The target was the pilus assembly protein PilZ from unclassified Candidatus Omnitrophota.

Target sequence, possibly a single domain: MAQERREFHRVPQQFEVQYRLAGQMAASWHPAVTLNLSAAGVRMATDESLENDASVELKLQLPNSPQPLVVHGRVIWSQLQASGVCEIGVAFVDQSPEQQLHLDTLVQFLRKNV

Starting antibody Fv, numbered sequentially along each chain: VH: QVQLQQSGAELSKPGASVKMSCKASGYTSPSHIMHWIKQRPGQGLEWIGYIQIQKGKIEYNQNFKDKATLTADKSSSTAYMELSSLTSEDSAVYYCARRGLTEDYWGQGTTLTVSS VL: DIQLTQSPSSLAVSAGDNVTMSCKSSQSLQREGSPFNYLAWYQQKPGQSPKLLIYWGSKRASGVPDRFTGSGSGTDFTLTISRVQVEDLAIYYCHQYLSPPTFGGGTKLEIK

Folding the sequences together gives this model.
């Protein structure tokens, strides 16, 4: 049963995530640091820019689980800061119901364990 | 694993120019940011500037704007820095660095000695 | 330019001691509307390239022992090394990445 998820609380915790461009054969995971995270997307910092509308995969560590959550995203914006830090906005897309549940759970966990 | 390999030591005369290189391997994306840092003997670290490899965006420390020229070869993931009109004040170790936010990668340094 | 002032310029301690060093910024290193401090600590051992120890003011980089602790906020930051080991002999630099990057002058740690 599809359930509408309208809660887009941004959690401002800094933690490491990994990303890669979707569709790359044998692609390596690249590190980034979250600046905020919600059930709908992530703002992250890294040392490279990505093209707008690029398809990416994101590997998120789940609390109390050794298995990471891998979700698909679309790059909404990428901005090079004066410091040389690149900030990237990514919207999560095409999540299965199970993936959406895990995203919602992760966000709630981070909100409660500030 | 990302590694940054810098070109070898340079011995130059005042008034000359020198071009040094920094080749990235391992995790090699031509979109990344490469920083250059100067360290004179017995002194601290001084940021020279950065170059965004693929897009060619460059930012300089104003103190180096007339001294350093940053370029890159996107296809080989190699960054270059040219120092012009050399003086003894340019004698230093020069680092390239890729500063990811949770981990950094630094080259081994290129020693430049400017003497007559 | 954001200036970083480190103190002391040097100190010598015995192995097993706790050490504290300071980094003061001429401007706040928090971006407006953000709790994040754009401050890192680097360790440079003799003859080596700098190594990242702490980022975002207080987060330990991968592989850094938990005896290294970064703290502080805004303009005042501290690096603490508990139970100093002989291999901690180094110069420690603070570094800001909120605006065009700058480094502190360094604190040299010697082991008696």
């Amino acid at each position: 049963m599809a359930q509408e998820r309208r809660e887009f609380h941004r959690v401002p915790q800094q933690f490491e995530v990994q990303y890669r461009l979707a569709g790359q054969m044998a692609a390596s995971w690249h590190p980034a640091v979250t600046l905020n995270l919600s059930a709908a997307g992530v703002r992250m910092a890294t040392d490279e820019s990505l093209e707008n509308d690029a398809s990416v995969e994101l590997k998120l560590q789940l609390p109390n689980s050794p298995q990471p959550l891998v979700v698909h995203g679309r790059v909404i914006w990428s901005q090079l800061q004066a410091s040389g830090v690149c900030e990237i906005g990514v919207a999560f897309v095409d999540q299965s119901p199970e993936q959406q549940l895990h995203l919602d759970t992760l966000v709630q966990f981070l909100r409660k364990n500030v | 694993q990302v590694q940054l390999q810098q070109s070898g030591a340079e011995l130059s005369k005042p008034g000359a120019s020198v071009k040094m290189s920094c080749k990235a391997s391992g995790y090699t994306s031509p979109s990344h940011i490469m920083h250059w840092i100067k360290q004179r003997p017995g002194q601290g670290l001084e940021w020279i500037g950065y170059i965004q490899i693929q897009k060619g965006k460059i930012e300089y420390n104003q103190n180096f704007k007339d001294k350093a020229t940053l370029t890159a070869d996107k296809s080989s993931s190699t960054a270059y820095m040219e120092l012009s009109s050399l003086t003894s004040e340019d004698s230093a170790v020069y680092y390239c660095a890729r500063r990811g936010l949770t981990e950094d990668y630094w080259g081994q340094g290129t020693t430049l000695t400017v003497s007559s | 330019d954001i200036q970083l002032t480190q103190s002391p310029s040097s100190l010598a301690v015995s192995a097993g001691d706790n050490v504290t060093m300071s980094c003061k910024s001429s401007q706040s290193l928090q971006r407006e509307g953000s709790p994040f401090n754009y401050l890192a600590w680097y360790q440079q051992k003799p003859g080596q390239s700098p190594k990242l120890l702490i980022y975002w003011g207080s987060k330990r980089a991968s592989g850094v022992p938990d005896r290294f602790t970064g703290s502080g906020s805004g303009t005042d930051f501290t690096l603490t090394i508990s139970r100093v080991q002989v291999e901690d002999l180094a110069i420690y630099y603070c570094h800001q990445y909120l605006s065009p990057p700058t480094f502190g002058g360094g604190t040299k740690l010697e082991i008696k």

All structures were modeled, so every effect on binding is a prediction rather than a measurement.

The first design changed P to Y at light position 100 and ranked far better than the start. Both side chains packed against target A82, although the larger aromatic ring may have covered it more fully. Heavy I33 gained contact with target G84, and heavy Y50 traded packing on target L80 for a hydrogen bond to the A82 backbone. Light R31 also lost its close approach to the like-charged target R43. This design became the running best.

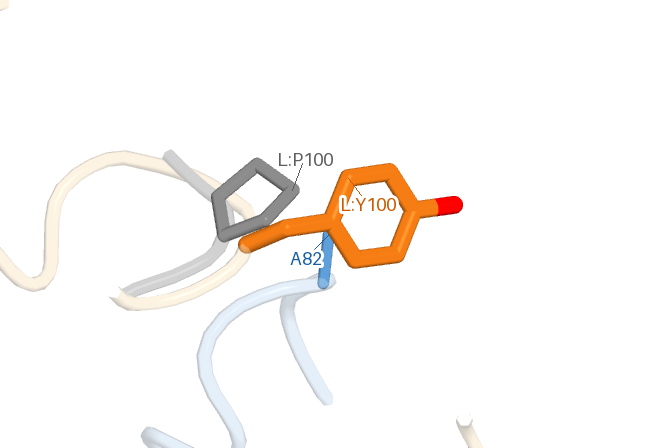
P to Y at light position 100 beside target A82, with the old side chain in gray, the new one in orange and the target in blue. Here and below, any dashes link polar atoms that lie close in one sampled model; the text counts only contacts that most of the models share.

Combining G to L at heavy position 100 with F to V at light position 36 gave a predicted gain. The leucine, like the glycine, only grazed target D47. The smaller valine kept target Q14 and L35 but released P12 and Q13. The pose shifted: heavy S31 reached target E48 and heavy L101 reached A32 and D47, while heavy I33 lost its backbone hydrogen bond with D47. The new seating may explain the gain, which could not be assigned to either mutation. Both were carried forward.

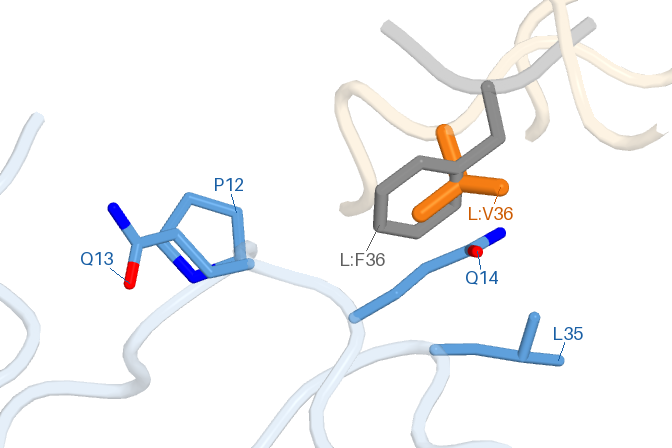
F to V at light position 36, with target P12, Q13, Q14 and L35.

The next design paired S to N at heavy position 31 with Y to N at heavy position 50, and ranked level with the running best. Heavy position 31 still lay against target E48. Heavy Y50 had covered target A82, S83 and G84 and hydrogen-bonded to the Q81 backbone. Asparagine offered only a hydrogen bond to the A82 backbone, which may have offset the lost packing. Neither mutation was kept.

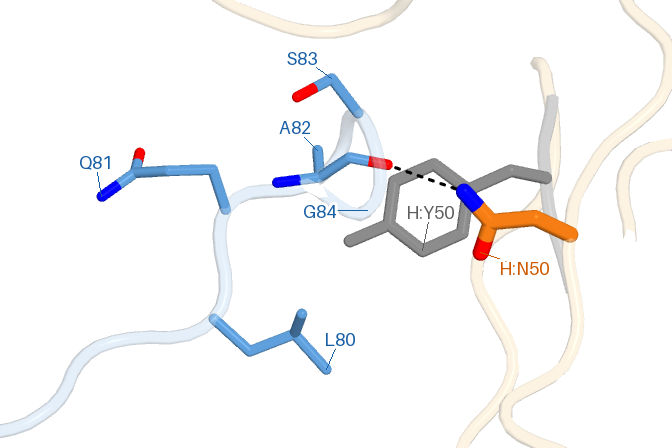
Y to N at heavy position 50, with target residues L80 through G84.

On its own, Y to Q at heavy position 50 left predicted affinity about the same. Glutamine likewise replaced the tyrosine's contacts with a hydrogen bond to the target A82 backbone. Elsewhere, heavy H35 bonded to the target S83 backbone and heavy K55 formed a salt bridge with E51, while heavy K57 and L101 lost packing. The aromatic ring thus appeared dispensable, but the running best was retained.

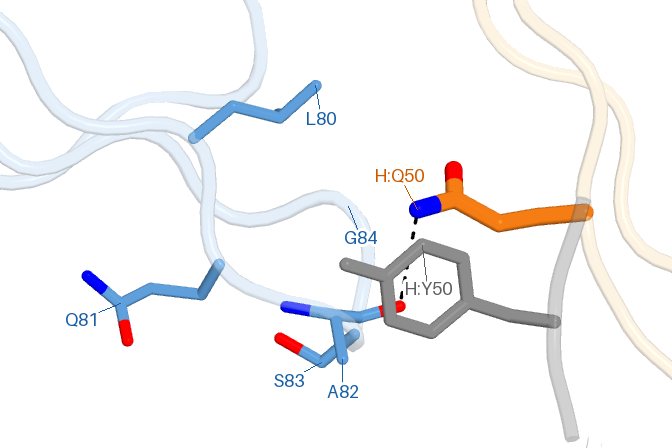
Y to Q at heavy position 50, with target residues L80 through G84.

With P to N at light position 35, predicted affinity increased. Asparagine preserved the packing on target P12 and added a backbone-to-backbone hydrogen bond with it. Proline has no amide hydrogen to donate, so the benefit plausibly came from freeing the backbone. Light S34 also bonded to the target P12 backbone, and light K59 gained a salt bridge with target E16. The mutation joined the running best.

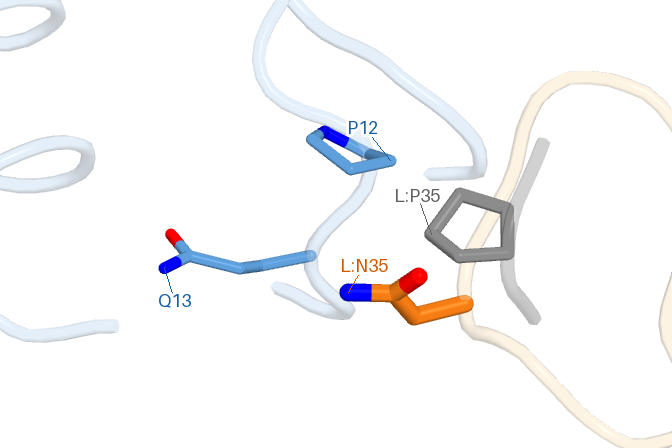
P to N at light position 35, with target P12 and Q13.

Changing K to R at light position 59 and S to D at light position 99 brought no clear predicted gain or loss. Arginine maintained the salt bridge with target E16 and added packing against it, suggesting that either positive residue could serve. Aspartate remained, like serine, at the fringe of target A82 and S83. Both mutations were dropped.

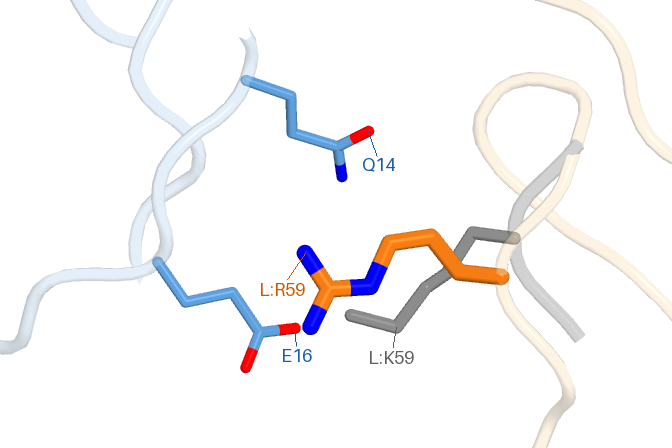
K to R at light position 59, with target Q14 and E16.

A design carrying T to V at heavy position 102 and R to K at light position 31 ranked about the same as the running best. The threonine had only brushed target E16, whereas valine packed against P31. Lysine reproduced arginine's mixed surroundings, forming a salt bridge with target E87 while staying near the positive R43, so the charge balance probably changed little. The pair was not adopted.

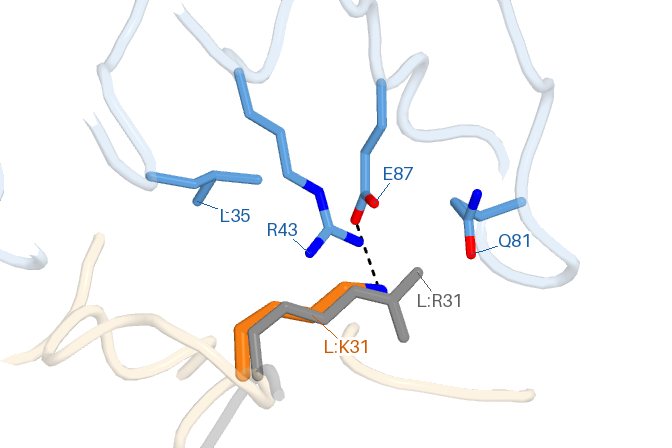
R to K at light position 31, with target L35, R43, Q81 and E87.

After S to D at heavy position 31 and G to N at light position 33, predicted affinity was essentially unchanged. Aspartate lost serine's contact with target E48, possibly through charge repulsion. Light position 33 kept its hydrogen bond to target N36, which used the binder's backbone and so needed no particular side chain. The running best stood.

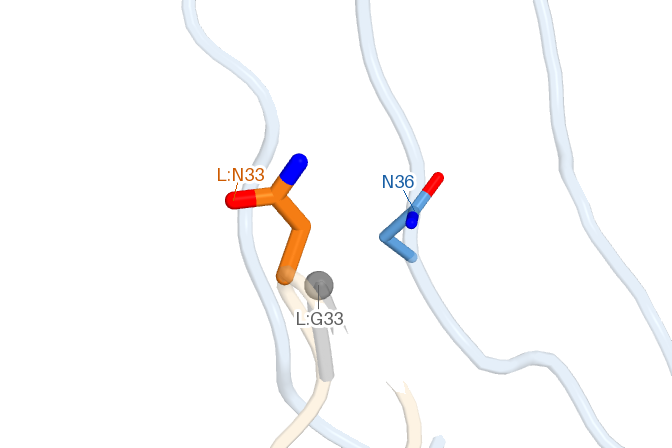
G to N at light position 33, with target N36.

Introducing E to D at light position 32 together with N to R at light position 35 made little difference to the ranking. Their backbone hydrogen bonds, to target R43 and P12 respectively, both survived. Arginine also reached target Q13 without evident benefit, consistent with this part of CDR-L1 relying mainly on its backbone. Neither mutation was carried forward.

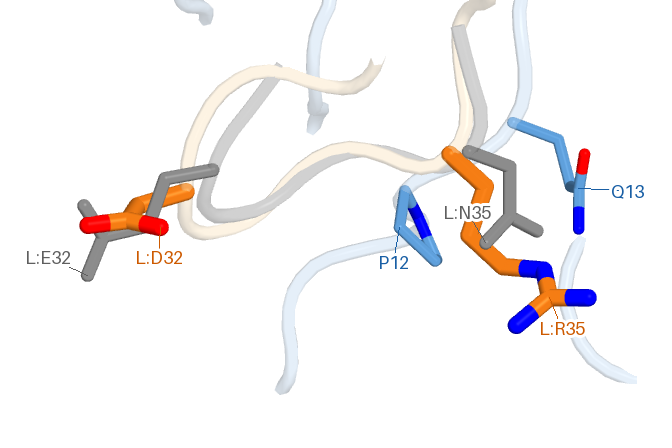
N to R at light position 35 and E to D at light position 32, with target P12 and Q13.

The combination of H to Y at heavy position 32 and D to S at heavy position 104 ranked on a par with the running best. Neither position held a stable contact with the target before or after, which likely explained the flat result. These mutations were set aside.

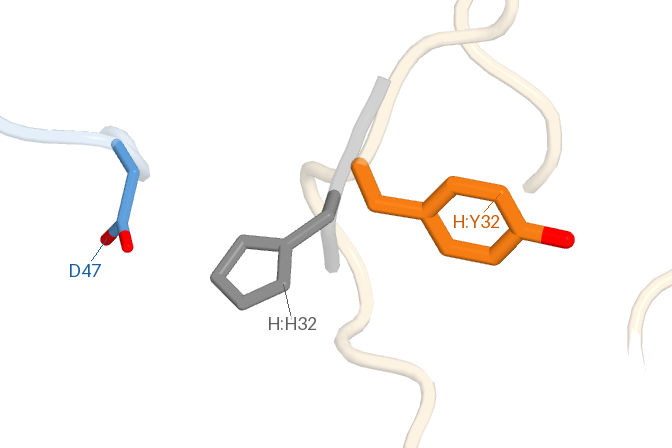
H to Y at heavy position 32, with target D47.

Pairing N to L at light position 35 with Y to F at light position 38 produced a predicted gain. Leucine kept the backbone hydrogen bond and packing with target P12 and extended onto Q13. Phenylalanine stayed against target L35 but, lacking a hydroxyl, gave up the hydrogen bond to E87. Light E32, G33 and S34 lost their hydrogen bonds to target R43, N36 and P12, respectively. Better nonpolar packing may have outweighed these losses, though neither mutation was tested alone. Both entered the running best.

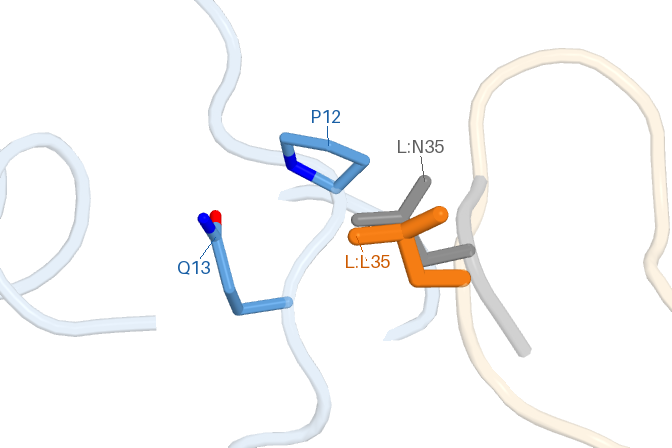
N to L at light position 35, with target P12 and Q13.

With K to L at heavy position 55 and L to Y at heavy position 101, predicted affinity held steady. Heavy position 55 lost only a marginal contact with target S49. At heavy position 101, packing moved from target A45, T46 and D47 to P31, A32 and V33, with new hydrogen bonds to the A32 and V33 backbones. Its own backbone bond to D47 persisted. Tyrosine seemed to exchange one patch for a comparable one, and the design was not kept.

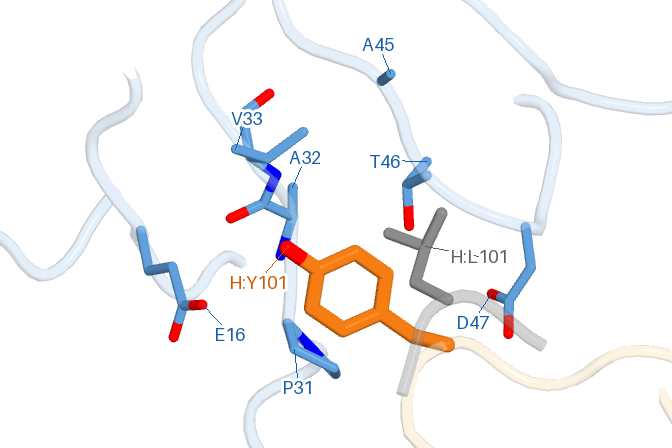
L to Y at heavy position 101, with target E16, P31 through V33, and A45 through D47.

A design with Y to W at heavy position 50 and S to P at light position 34 ranked worse than the running best. Tryptophan covered the same target residues as tyrosine, but its hydrogen bond moved from the Q81 backbone to that of A82. Proline still touched target L35 but lost serine's hydrogen bond to its backbone. Heavy L101 also let go of target D47, although heavy I33 regained a bond there. The bulkier ring, the more rigid loop or both could have been responsible, and both mutations were discarded.

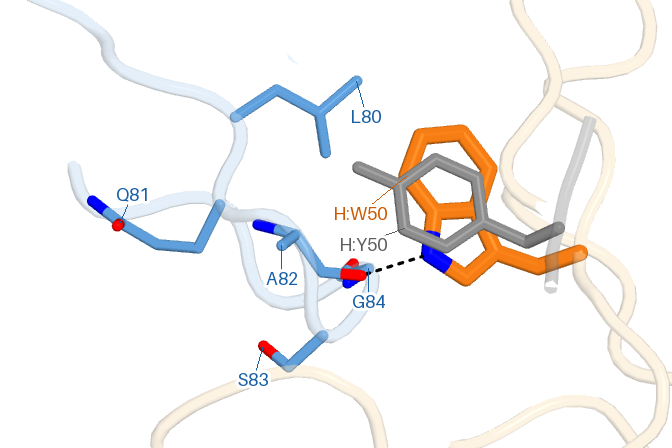
Y to W at heavy position 50, with target residues L80 through G84.

Changing F to Q at light position 38 caused a large predicted loss. Phenylalanine had packed against target L35, whereas glutamine left that residue and only skimmed V85. Heavy L101 and T102 lost contact with target D47 and P31, respectively, and new salt bridges from heavy K55 and R98 did not compensate. Since tyrosine and phenylalanine had both covered target L35, this hydrophobic spot probably needed a large nonpolar partner. The mutation was rejected.

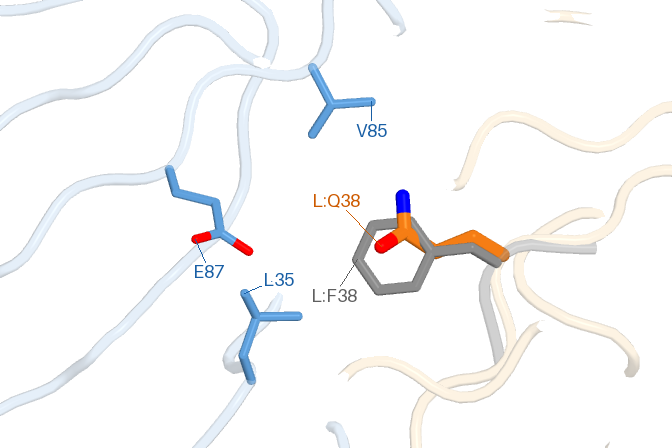
F to Q at light position 38, with target L35, V85 and E87.

The best design overall carried G to L at heavy position 100 and, in the light chain, P to L at position 35, F to V at position 36, Y to F at position 38 and P to Y at position 100. It ranked far better than the start, and its interface was predicted with confidence.

Its sequence was: VH: QVQLQQSGAELSKPGASVKMSCKASGYTSPSHIMHWIKQRPGQGLEWIGYIQIQKGKIEYNQNFKDKATLTADKSSSTAYMELSSLTSEDSAVYYCARRLLTEDYWGQGTTLTVSS VL: DIQLTQSPSSLAVSAGDNVTMSCKSSQSLQREGSLVNFLAWYQQKPGQSPKLLIYWGSKRASGVPDRFTGSGSGTDFTLTISRVQVEDLAIYYCHQYLSYPTFGGGTKLEIK

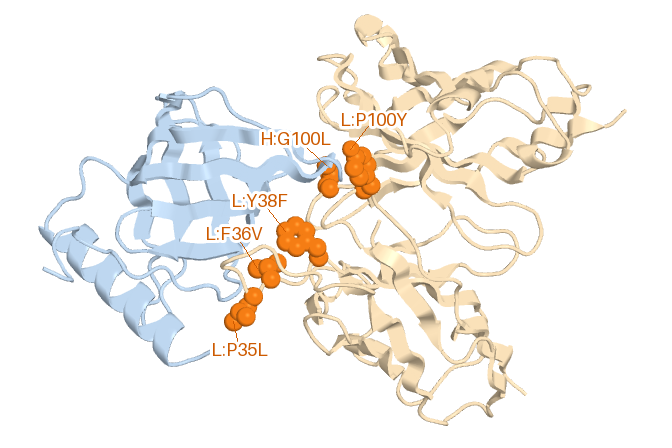
The final complex, with the target in pale blue, the binder in pale orange and side chains that differ from the start as orange spheres.

Against this target, the predictions favored nonpolar cover for target L35, supplied by an aromatic ring at light position 38 alongside light V36, and tyrosine rather than proline at light position 100, against target A82. They also favored a residue at light position 35 whose backbone could hydrogen-bond to target P12. Positive side chains at light positions 31 and 59 paired with target E87 and E16, with lysine and arginine appearing interchangeable. Heavy L100 and L101 packed around target D47, and heavy Y50 lay along target L80 to G84, where smaller amide side chains were also tolerated. The predictions argued against combining heavy W50 with light P34 and, most strongly, against replacing the ring at light position 38 with polar glutamine.